The target was a gammaproteobacterial protein of the Fe(II)-dependent oxygenase superfamily. Its site combined a helical face, a short strand beside it and a lysine-bearing loop, and the binder was a nanobody. All structures and changes in binding described here were predicted by computation, and none was measured.

Target sequence: MITQITRLLDASQTRKARAFVEQAEFVEGKATNRGSNIKNNEQISENDSDQSEIGRIVVQALLNNDDVLNTAFPRGVPSPTFSRYQPGMYYGLHMDEAIMNTKPKPLRTDLSVTVFLSSGDEYDGGELELWTGTEPQLVKLDAGDAVIYPTGLIHQVRPVTRGTRYAAVTWIQSQIPELKHRQVLSHYYQLVARMGHKADETDRLLMESVRTGLYRMWMEL

Starting nanobody: QVQLVESGGGVVQPGRSLRLSCAASGFISSIGSMGWYRQAPGKQRELVASIFLIDDSTYYADSVKGRFTISRDNSKNTMYLQMNSLKPEDTAVYYCAKIGLGDGDYFEFVWGQGTQVTVSS

Folding the sequences together gives this model.
């Protein structure tokens, strides 16, 4: 399930985030794959990212967003990294790591988040390509928008051929690890919303029984 | 380890007021935010109000703007939600939460147990 969030950051937050990445010192992103130049991008150092006001704003926007709360069921979010792609840069087909060595304990990466900090007309290429089946899905959103997708998807950032692509990247550890379980809950809430005013008191009690039962079976604390 | 305990819920008539309290046991850093969330029976959880711990700036959901006020008292390690002009649609379990760096590298939700608010005639 791929979730697009319009205006995760408001206009003011987007301008602040953009000013931050435009003034920041970027270092070369390193590829660790043997015999591969799969990653050719730049990123802000972890120390600068972890201490940034913008990193905190991004995480807070995610965790205060109702669509995020109710599709991702967030438990933890690492401080974001900030990427820059200039013409000729790319990040070839890969899957992200399942476990991050965060402190005080490792974080399982259930969902990936890209927050776009460049608008689509500022650069050419640079689409986030997600392999969701037989055909890839291309994602290129406006500045302040975000996309959330399962971390296990094969994906790439296509080569940028003009302009500069800025983005914040982070992950979500979900309270509900299984993608299918989150999908069942999403459908349950849609059904409840469609029943709405027609549900009597017994219906509402049974709905609450189902919701709390699913939470008890699937939710991790 | 921070623990959050809500209090102040109850049954009230429409138009009345309630004040919720969220007492924290343990250290609360200036990094992150605290907030109030609510979940009505059978519905999805929603943010009600939040407060940044660095500068006390606030955010309110549109459904509560002008009626609810979030605040905190650092000397008592307590956050408050003043709820005025209550409506039946405000009926929910209210949870306080803290979003902030734990011991390390990521932001973490810490949730309270919740307190019931019921608005009915």
């Amino acid at each position: 399930m791929i979730t697009q969030i319009t205006r995760l950051l408001d206009a003011s937050q987007t301008r602040k985030a953009r000013a931050f990445v435009e003034q920041a010192e970027f270092v070369e992103g390193k590829a660790t794959n043997r015999g591969s130049n799969i990653k050719n991008n730049e990123q802000i150092s972890e120390n600068d990212s972890d201490q940034s006001e913008i990193g905190r704003i991004v995480v807070q926007a995610l965790l205060n967003n109702d669509d995020v709360l109710n599709t991702a069921f967030p438990r933890g979010v690492p401080s974001p990294t900030f990427s820059r792609y200039q013409p000729g840069m790319y990040y070839g087909l890969h899957m992200d790591e399942a476990i991050m060595n965060t402190k005080p304990k490792p974080l399982r990466t259930d969902l990936s988040v890209t927050v776009f900090l460049s608008s689509g007309d500022e650069y050419d290429g640079g689409e986030l390509e997600l392999w969701t089946g037989t055909e890839p899905q291309l994602v290129k959103l406006d500045a302040g928008d975000a996309v959330i997708y399962p971390t296990g998807l094969i994906h790439q950032v296509r080569p940028v051929t003009r302009g500069t692509r800025y983005a914040a990247v982070t992950w979500i550890q979900s309270q509900i690890p299984e993608l299918k379980h989150r999908q069942v809950l999403s459908h349950y809430y849609q059904l409840v919303a469609r029943m709405g005013h027609k549900a009597d008191e017994t219906d509402r009690l049974l709905m609450e029984s189902v919701r709390t039962g699913l939470y008890r079976m699937w939710m991790e604390l | 380890q921070v623990q959050l305990v809500e209090s102040g819920g109850g049954v009230v008539q429409p138009g009345r007021s309630l004040r919720l309290s969220c007492a924290a046991s343990g250290f609360i850093s200036s990094i992150g935010s605290m907030g109030w969330y609510r979940q009505a029976p059978g519905k999805q959880r929603e943010l009600v109000a939040s407060i940044f711990l660095i500068d006390d700036s606030t955010y309110y959901a549109d459904s509560v703007k002008g009626r609810f006020t979030i605040s905190r008292d650092n000397s008592k390690n307590t956050m408050y939600l003043q709820m005025n002009s209550l409506k039946p649609e405000d009926t929910a379990v209210y949870y306080c939460a803290k979003i902030g760096l734990g011991d390390g590298d990521y932001f973490e939700f810490v949730w309270g147990q919740g307190t019931q608010v019921t608005v009915s005639s």

Numbering runs sequentially along each chain, with no antibody scheme. At the start, the nanobody's framework lay against the target around Leu63 to Asn70, CDR1 and CDR2 met Arg56 and Gln60, and CDR3 reached the strand at Val77 and the loop at Pro104. Each mutant was built on, and compared with, the best design so far, called the template.

The first mutant, I99F with D105E and F107Y, was expected to be a weaker binder. In the template, Ile99 rested against target Leu63, Asp105 hydrogen-bonded to the backbone of target Lys103, and Phe107 lay against target Arg56 and Val59 while pairing its backbone with Val77. The mutant could not be placed reliably, so its new contacts were unknown.

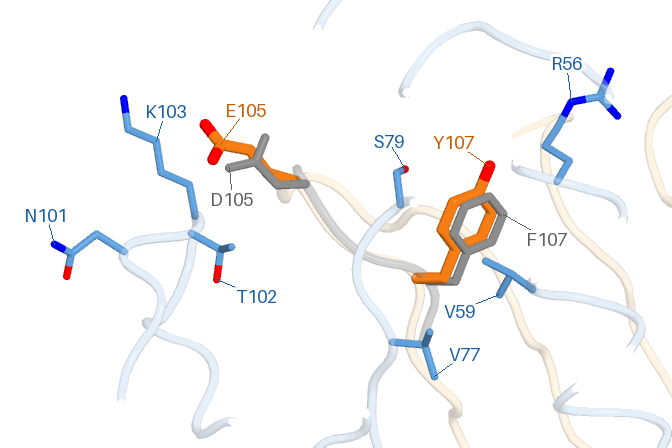
F107Y and D105E near target Arg56, Val59, Val77 and Lys103, with old side chains in gray, new ones in orange and target residues in blue. Dashes in these pictures mark polar contacts in a single prediction; the discussion ignores those that don't recur across predictions.

With S33L, F107W and E108D, the modelled interface deteriorated. Binder Ser33 had hydrogen-bonded to target Gln60, which a leucine side chain cannot do, while Glu108 had only grazed target Arg75. Without a dependable structure, the effects of those mutations could not be separated from that of the larger ring at 107.

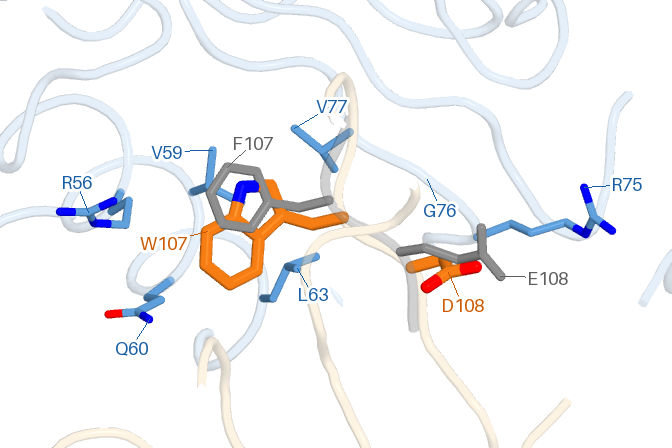
F107W and E108D beside target Arg56, Val59, Arg75 and Val77.

Combining F52H, D105H and F109I gave a much weaker predicted binder. Binder Phe52 had leaned on target Gln60, and Phe109 on a nonpolar patch formed by target Leu63, Leu69 and Pro74. Replacing both rings along with Asp105 may have disturbed too much at once, but no trustworthy binding mode emerged to confirm it.

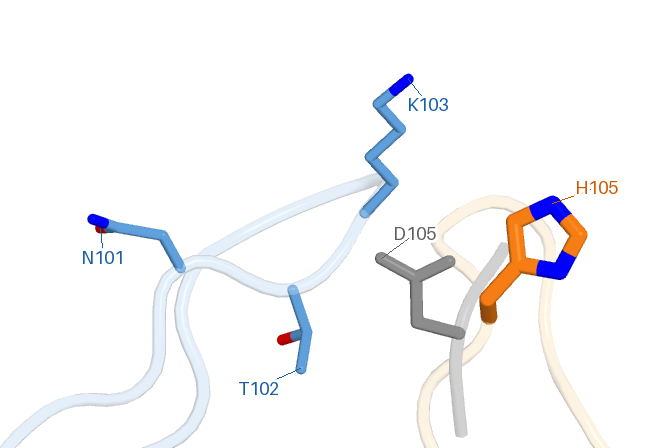
D105H, overlaid on the template's pose, near target Asn101, Thr102 and Lys103.

D105N and F107M together made the modelled interface far worse. Asparagine kept roughly the shape of Asp105 without its charge, and methionine put a flexible chain where a flat ring had met target Arg56 and Val59. Either might have loosened CDR3, although the mutant's position was too uncertain to tell.

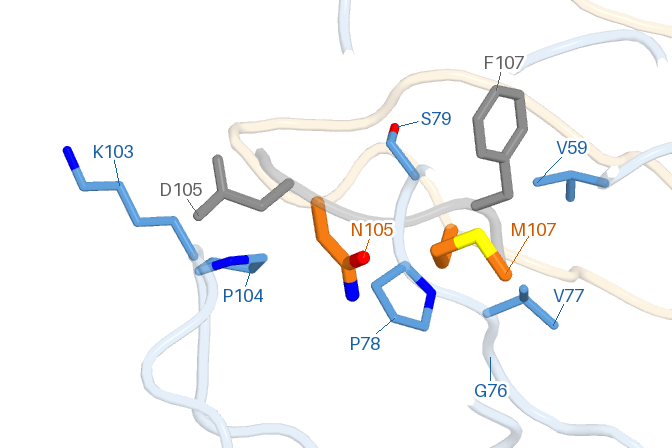
F107M and D105N on the template's pose, with target Val59, Val77, Ser79 and Lys103.

The mutant carrying F52S, F107S and F109W was expected to bind much more weakly. Serine could hardly cover the surfaces that phenylalanine had covered on target Gln60, Arg56 and Val59, and tryptophan may have crowded the patch at target Leu63. This was only chemical inference, as the complex found no clear arrangement.

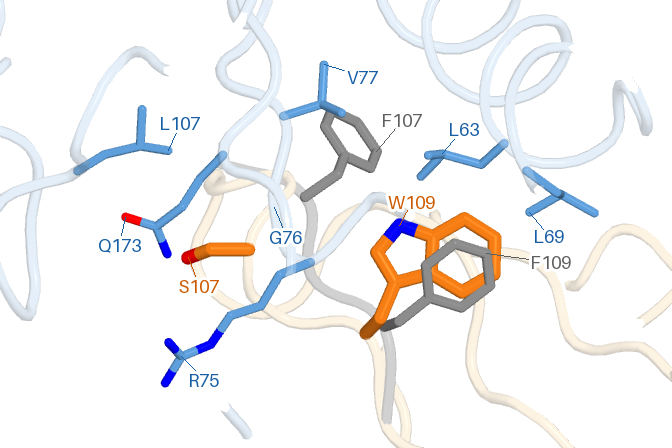
F107S and F109W laid onto the template's pose, beside target Leu63, Leu69, Arg75 and Val77.

Next came F52Y, D103L and G104V, and predicted binding weakened. Binder Asp103 had touched target Pro104, with Gly104 just brushing the same loop. Glycine allows turns that valine resists, so CDR3 may have changed shape, but there was no reliable model in which to check this or the new hydroxyl at 52.

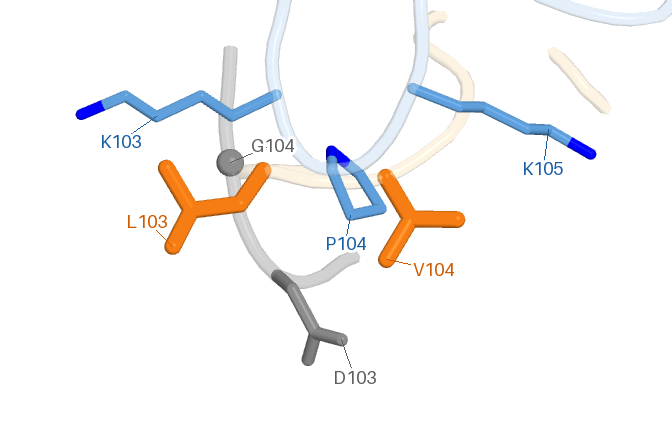
D103L and G104V on the template's pose, next to target Lys103, Pro104 and Lys105.

F109L alone improved the modelled interface. The phenylalanine's contacts with target Leu63, Leu69 and Pro74 gave way to a hydrogen bond between the backbones of binder Leu109 and target Arg75. Leucine, smaller but still nonpolar, may have let the main chain settle against the target strand, extending the pairing already present at Val77. This mutant became the template.

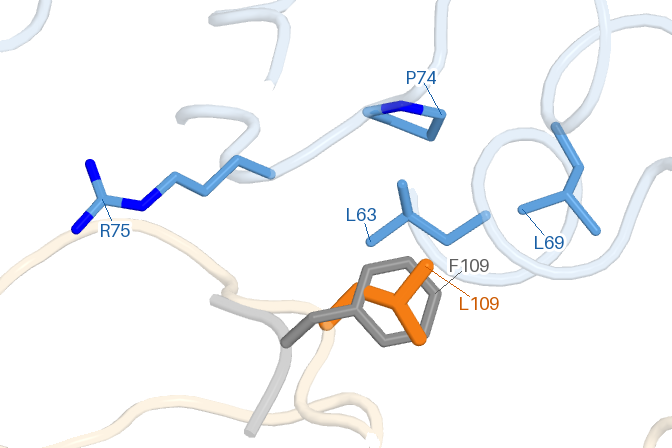
F109L among target Leu63, Leu69, Pro74 and Arg75.

Adding F52T, G102I and F107W produced a stronger predicted binder. Thr52 only skimmed the helix where phenylalanine had rested, while Ile102 reached target Pro104 from a position that had made no steady contact. Trp107 kept the old ring's contacts, added packing against target Val77 and Ser79, and hydrogen-bonded to Ser79. A broad ring bearing an NH group plausibly suited this partly polar surface.

Elsewhere, binder Asp105 switched its backbone pairing from target Lys103 to Ser79, Ser33 settled against target Gln60, and Tyr106 lost touch with target Pro78 and Thr102. No single mutation could take the credit, especially as F107W had earlier appeared in a losing combination. All three were carried forward.

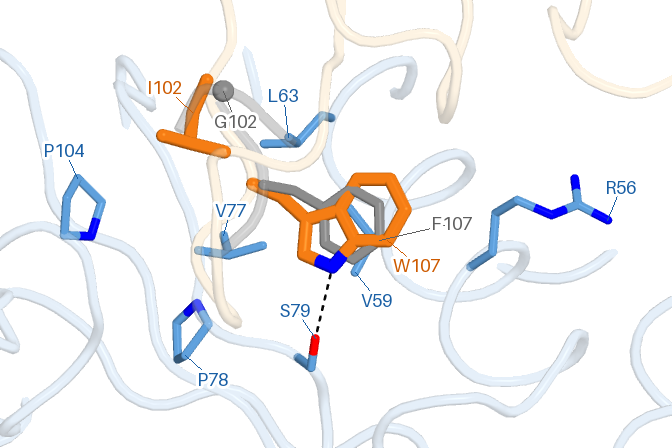
F107W and G102I with target Arg56, Val59, Val77, Ser79 and Pro104.

The modelled interface deteriorated sharply with D105A and W107I. Alanine removed the carboxylate beside target Thr102 and Lys103, and isoleucine lacked both the reach and the hydrogen-bond donor of the ring that had spanned target Val59 and Ser79. No convincing complex was obtained to show which loss mattered more.

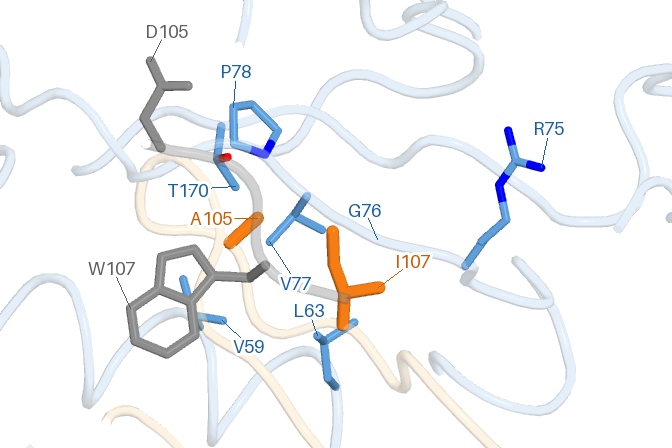
W107I and D105A overlaid on the template's pose, near target Val59, Leu63, Val77 and Pro78.

D56G left predicted binding about the same. Neither aspartate nor glycine at this CDR2 position made a lasting contact with the target, which probably explained the indifference. The template kept Asp56.

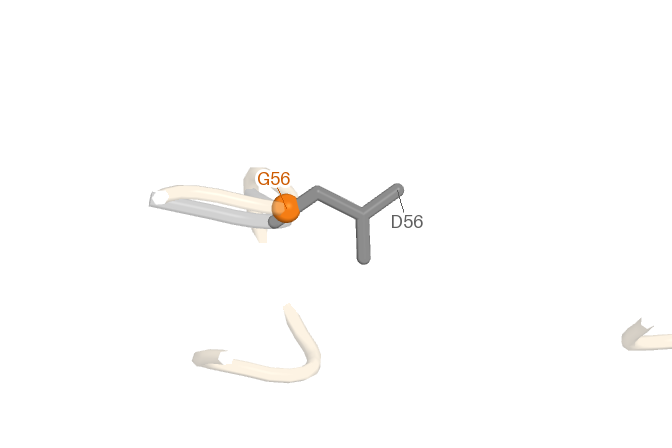
D56G, with no target residue close enough to be drawn.

I54S paired with W107R was expected to be a far weaker binder. Binder Ile54 and Trp107 had both rested against target Arg56. Serine offered less surface to pack with, and arginine might have been repelled by that positive charge, though the mutant could not be positioned with any certainty.

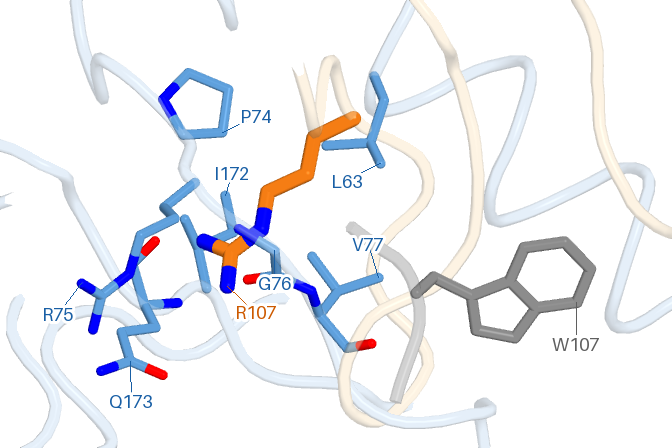
W107R on the template's pose, with target Leu63, Pro74, Arg75 and Val77.

D105T, W107F and L109F caused a large decline in the modelled interface. They restored both starting phenylalanines, at positions that now hydrogen-bonded to target Ser79 and Arg75, and replaced the aspartate beside target Lys103. The starting design had docked clearly with those rings and this mutant did not, which cast some suspicion on D105T without isolating it.

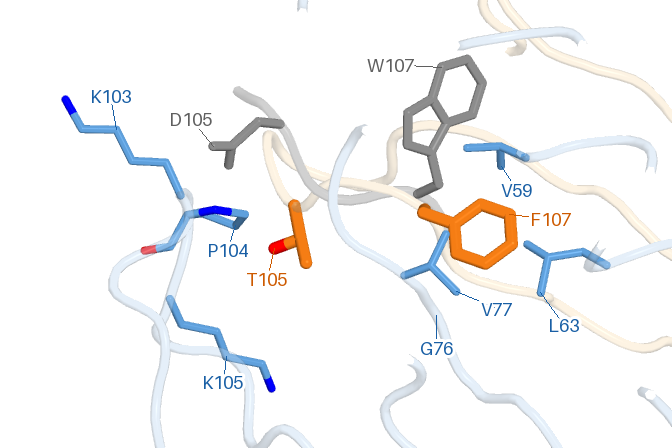
W107F and D105T laid onto the template's pose, near target Val59, Val77, Lys103 and Pro104.

With G100D and Y106L, the nanobody was expected to be a stronger binder. Tyr106 had touched target Gly76 and Leu107 and hydrogen-bonded to Gln173, whereas Leu106 nestled against target Lys105 and Leu107. Binder Glu108 gained a salt bridge to that lysine, and Ile99 gained contact with target Gln60. Leucine may have suited the lysine's hydrocarbon stem and left its charged tip free to pair. Position 100 made no steady contact before or after, though an indirect effect remained possible. Both mutations joined the template.

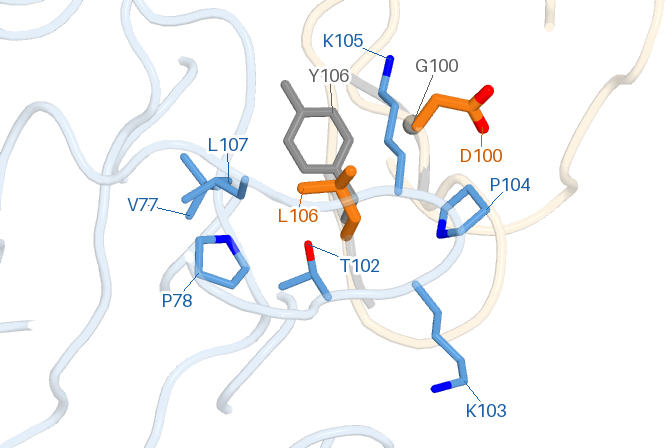
Y106L and G100D with target Pro78, Pro104, Lys105 and Leu107.

Predicted binding fell steeply with D105E, L106W and W107M. These lengthened the acid beside target Lys103, put a bulky ring where leucine had met target Lys105, and removed the ring lying over target Val59. The resulting complex was too poorly defined to assign blame.

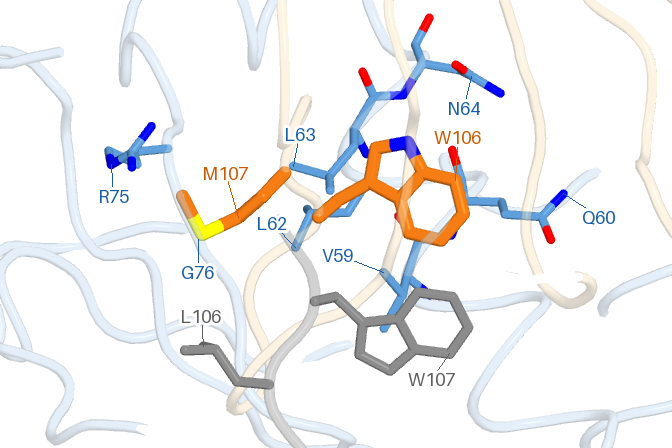
L106W and W107M on the template's pose, beside target Val59, Gln60, Leu63 and Arg75.

After I102L, the modelled interface was essentially unchanged. Leucine touched target Pro104 just as isoleucine had, suggesting that this contact cared little about side-chain branching. The template retained Ile102.

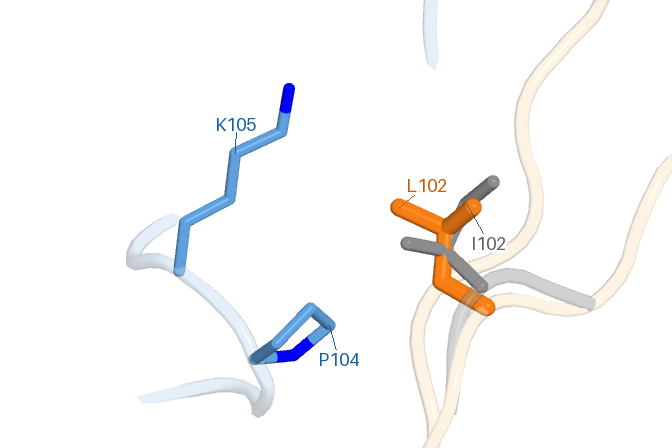
I102L next to target Pro104 and Lys105.

The best design overall carried F52T, G100D, G102I, Y106L, F107W and F109L. Its interface was modelled with confidence, and it was expected to be a far stronger binder than the start.

Final nanobody: QVQLVESGGGVVQPGRSLRLSCAASGFISSIGSMGWYRQAPGKQRELVASITLIDDSTYYADSVKGRFTISRDNSKNTMYLQMNSLKPEDTAVYYCAKIDLIDGDLWELVWGQGTQVTVSS

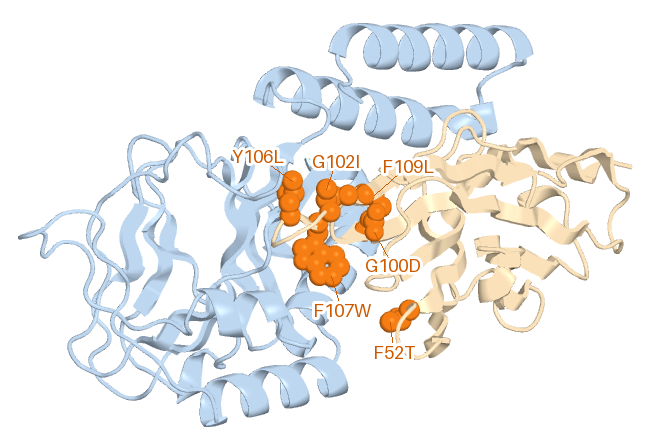
The final complex, with the target in pale blue, the binder in pale orange and side chains that differ from the start as orange spheres.

Against this target, the predictions favored a CDR3 running along the exposed strand, with the backbones of binder positions 105, 107 and 109 paired to target Ser79, Val77 and Arg75. The preferred side chains were aspartate at 105, tryptophan at 107 and leucine at 106 and 109, although only Leu109 was tested alone. Around them, an aliphatic residue at 102 met target Pro104, glutamate at 108 paired with target Lys105, and small hydroxyl-bearing residues at 33 and 52 faced target Gln60. Framework residues, including Tyr37, Arg45 and Leu47, held the helical face but were never varied.

The predictions disfavored every mutant that replaced Asp105 or put a nonaromatic residue at 107, with the caveat that each carried other mutations too. They favored keeping that aspartate beside a broad ring at 107, and avoiding bulky aromatics at 106 and 109.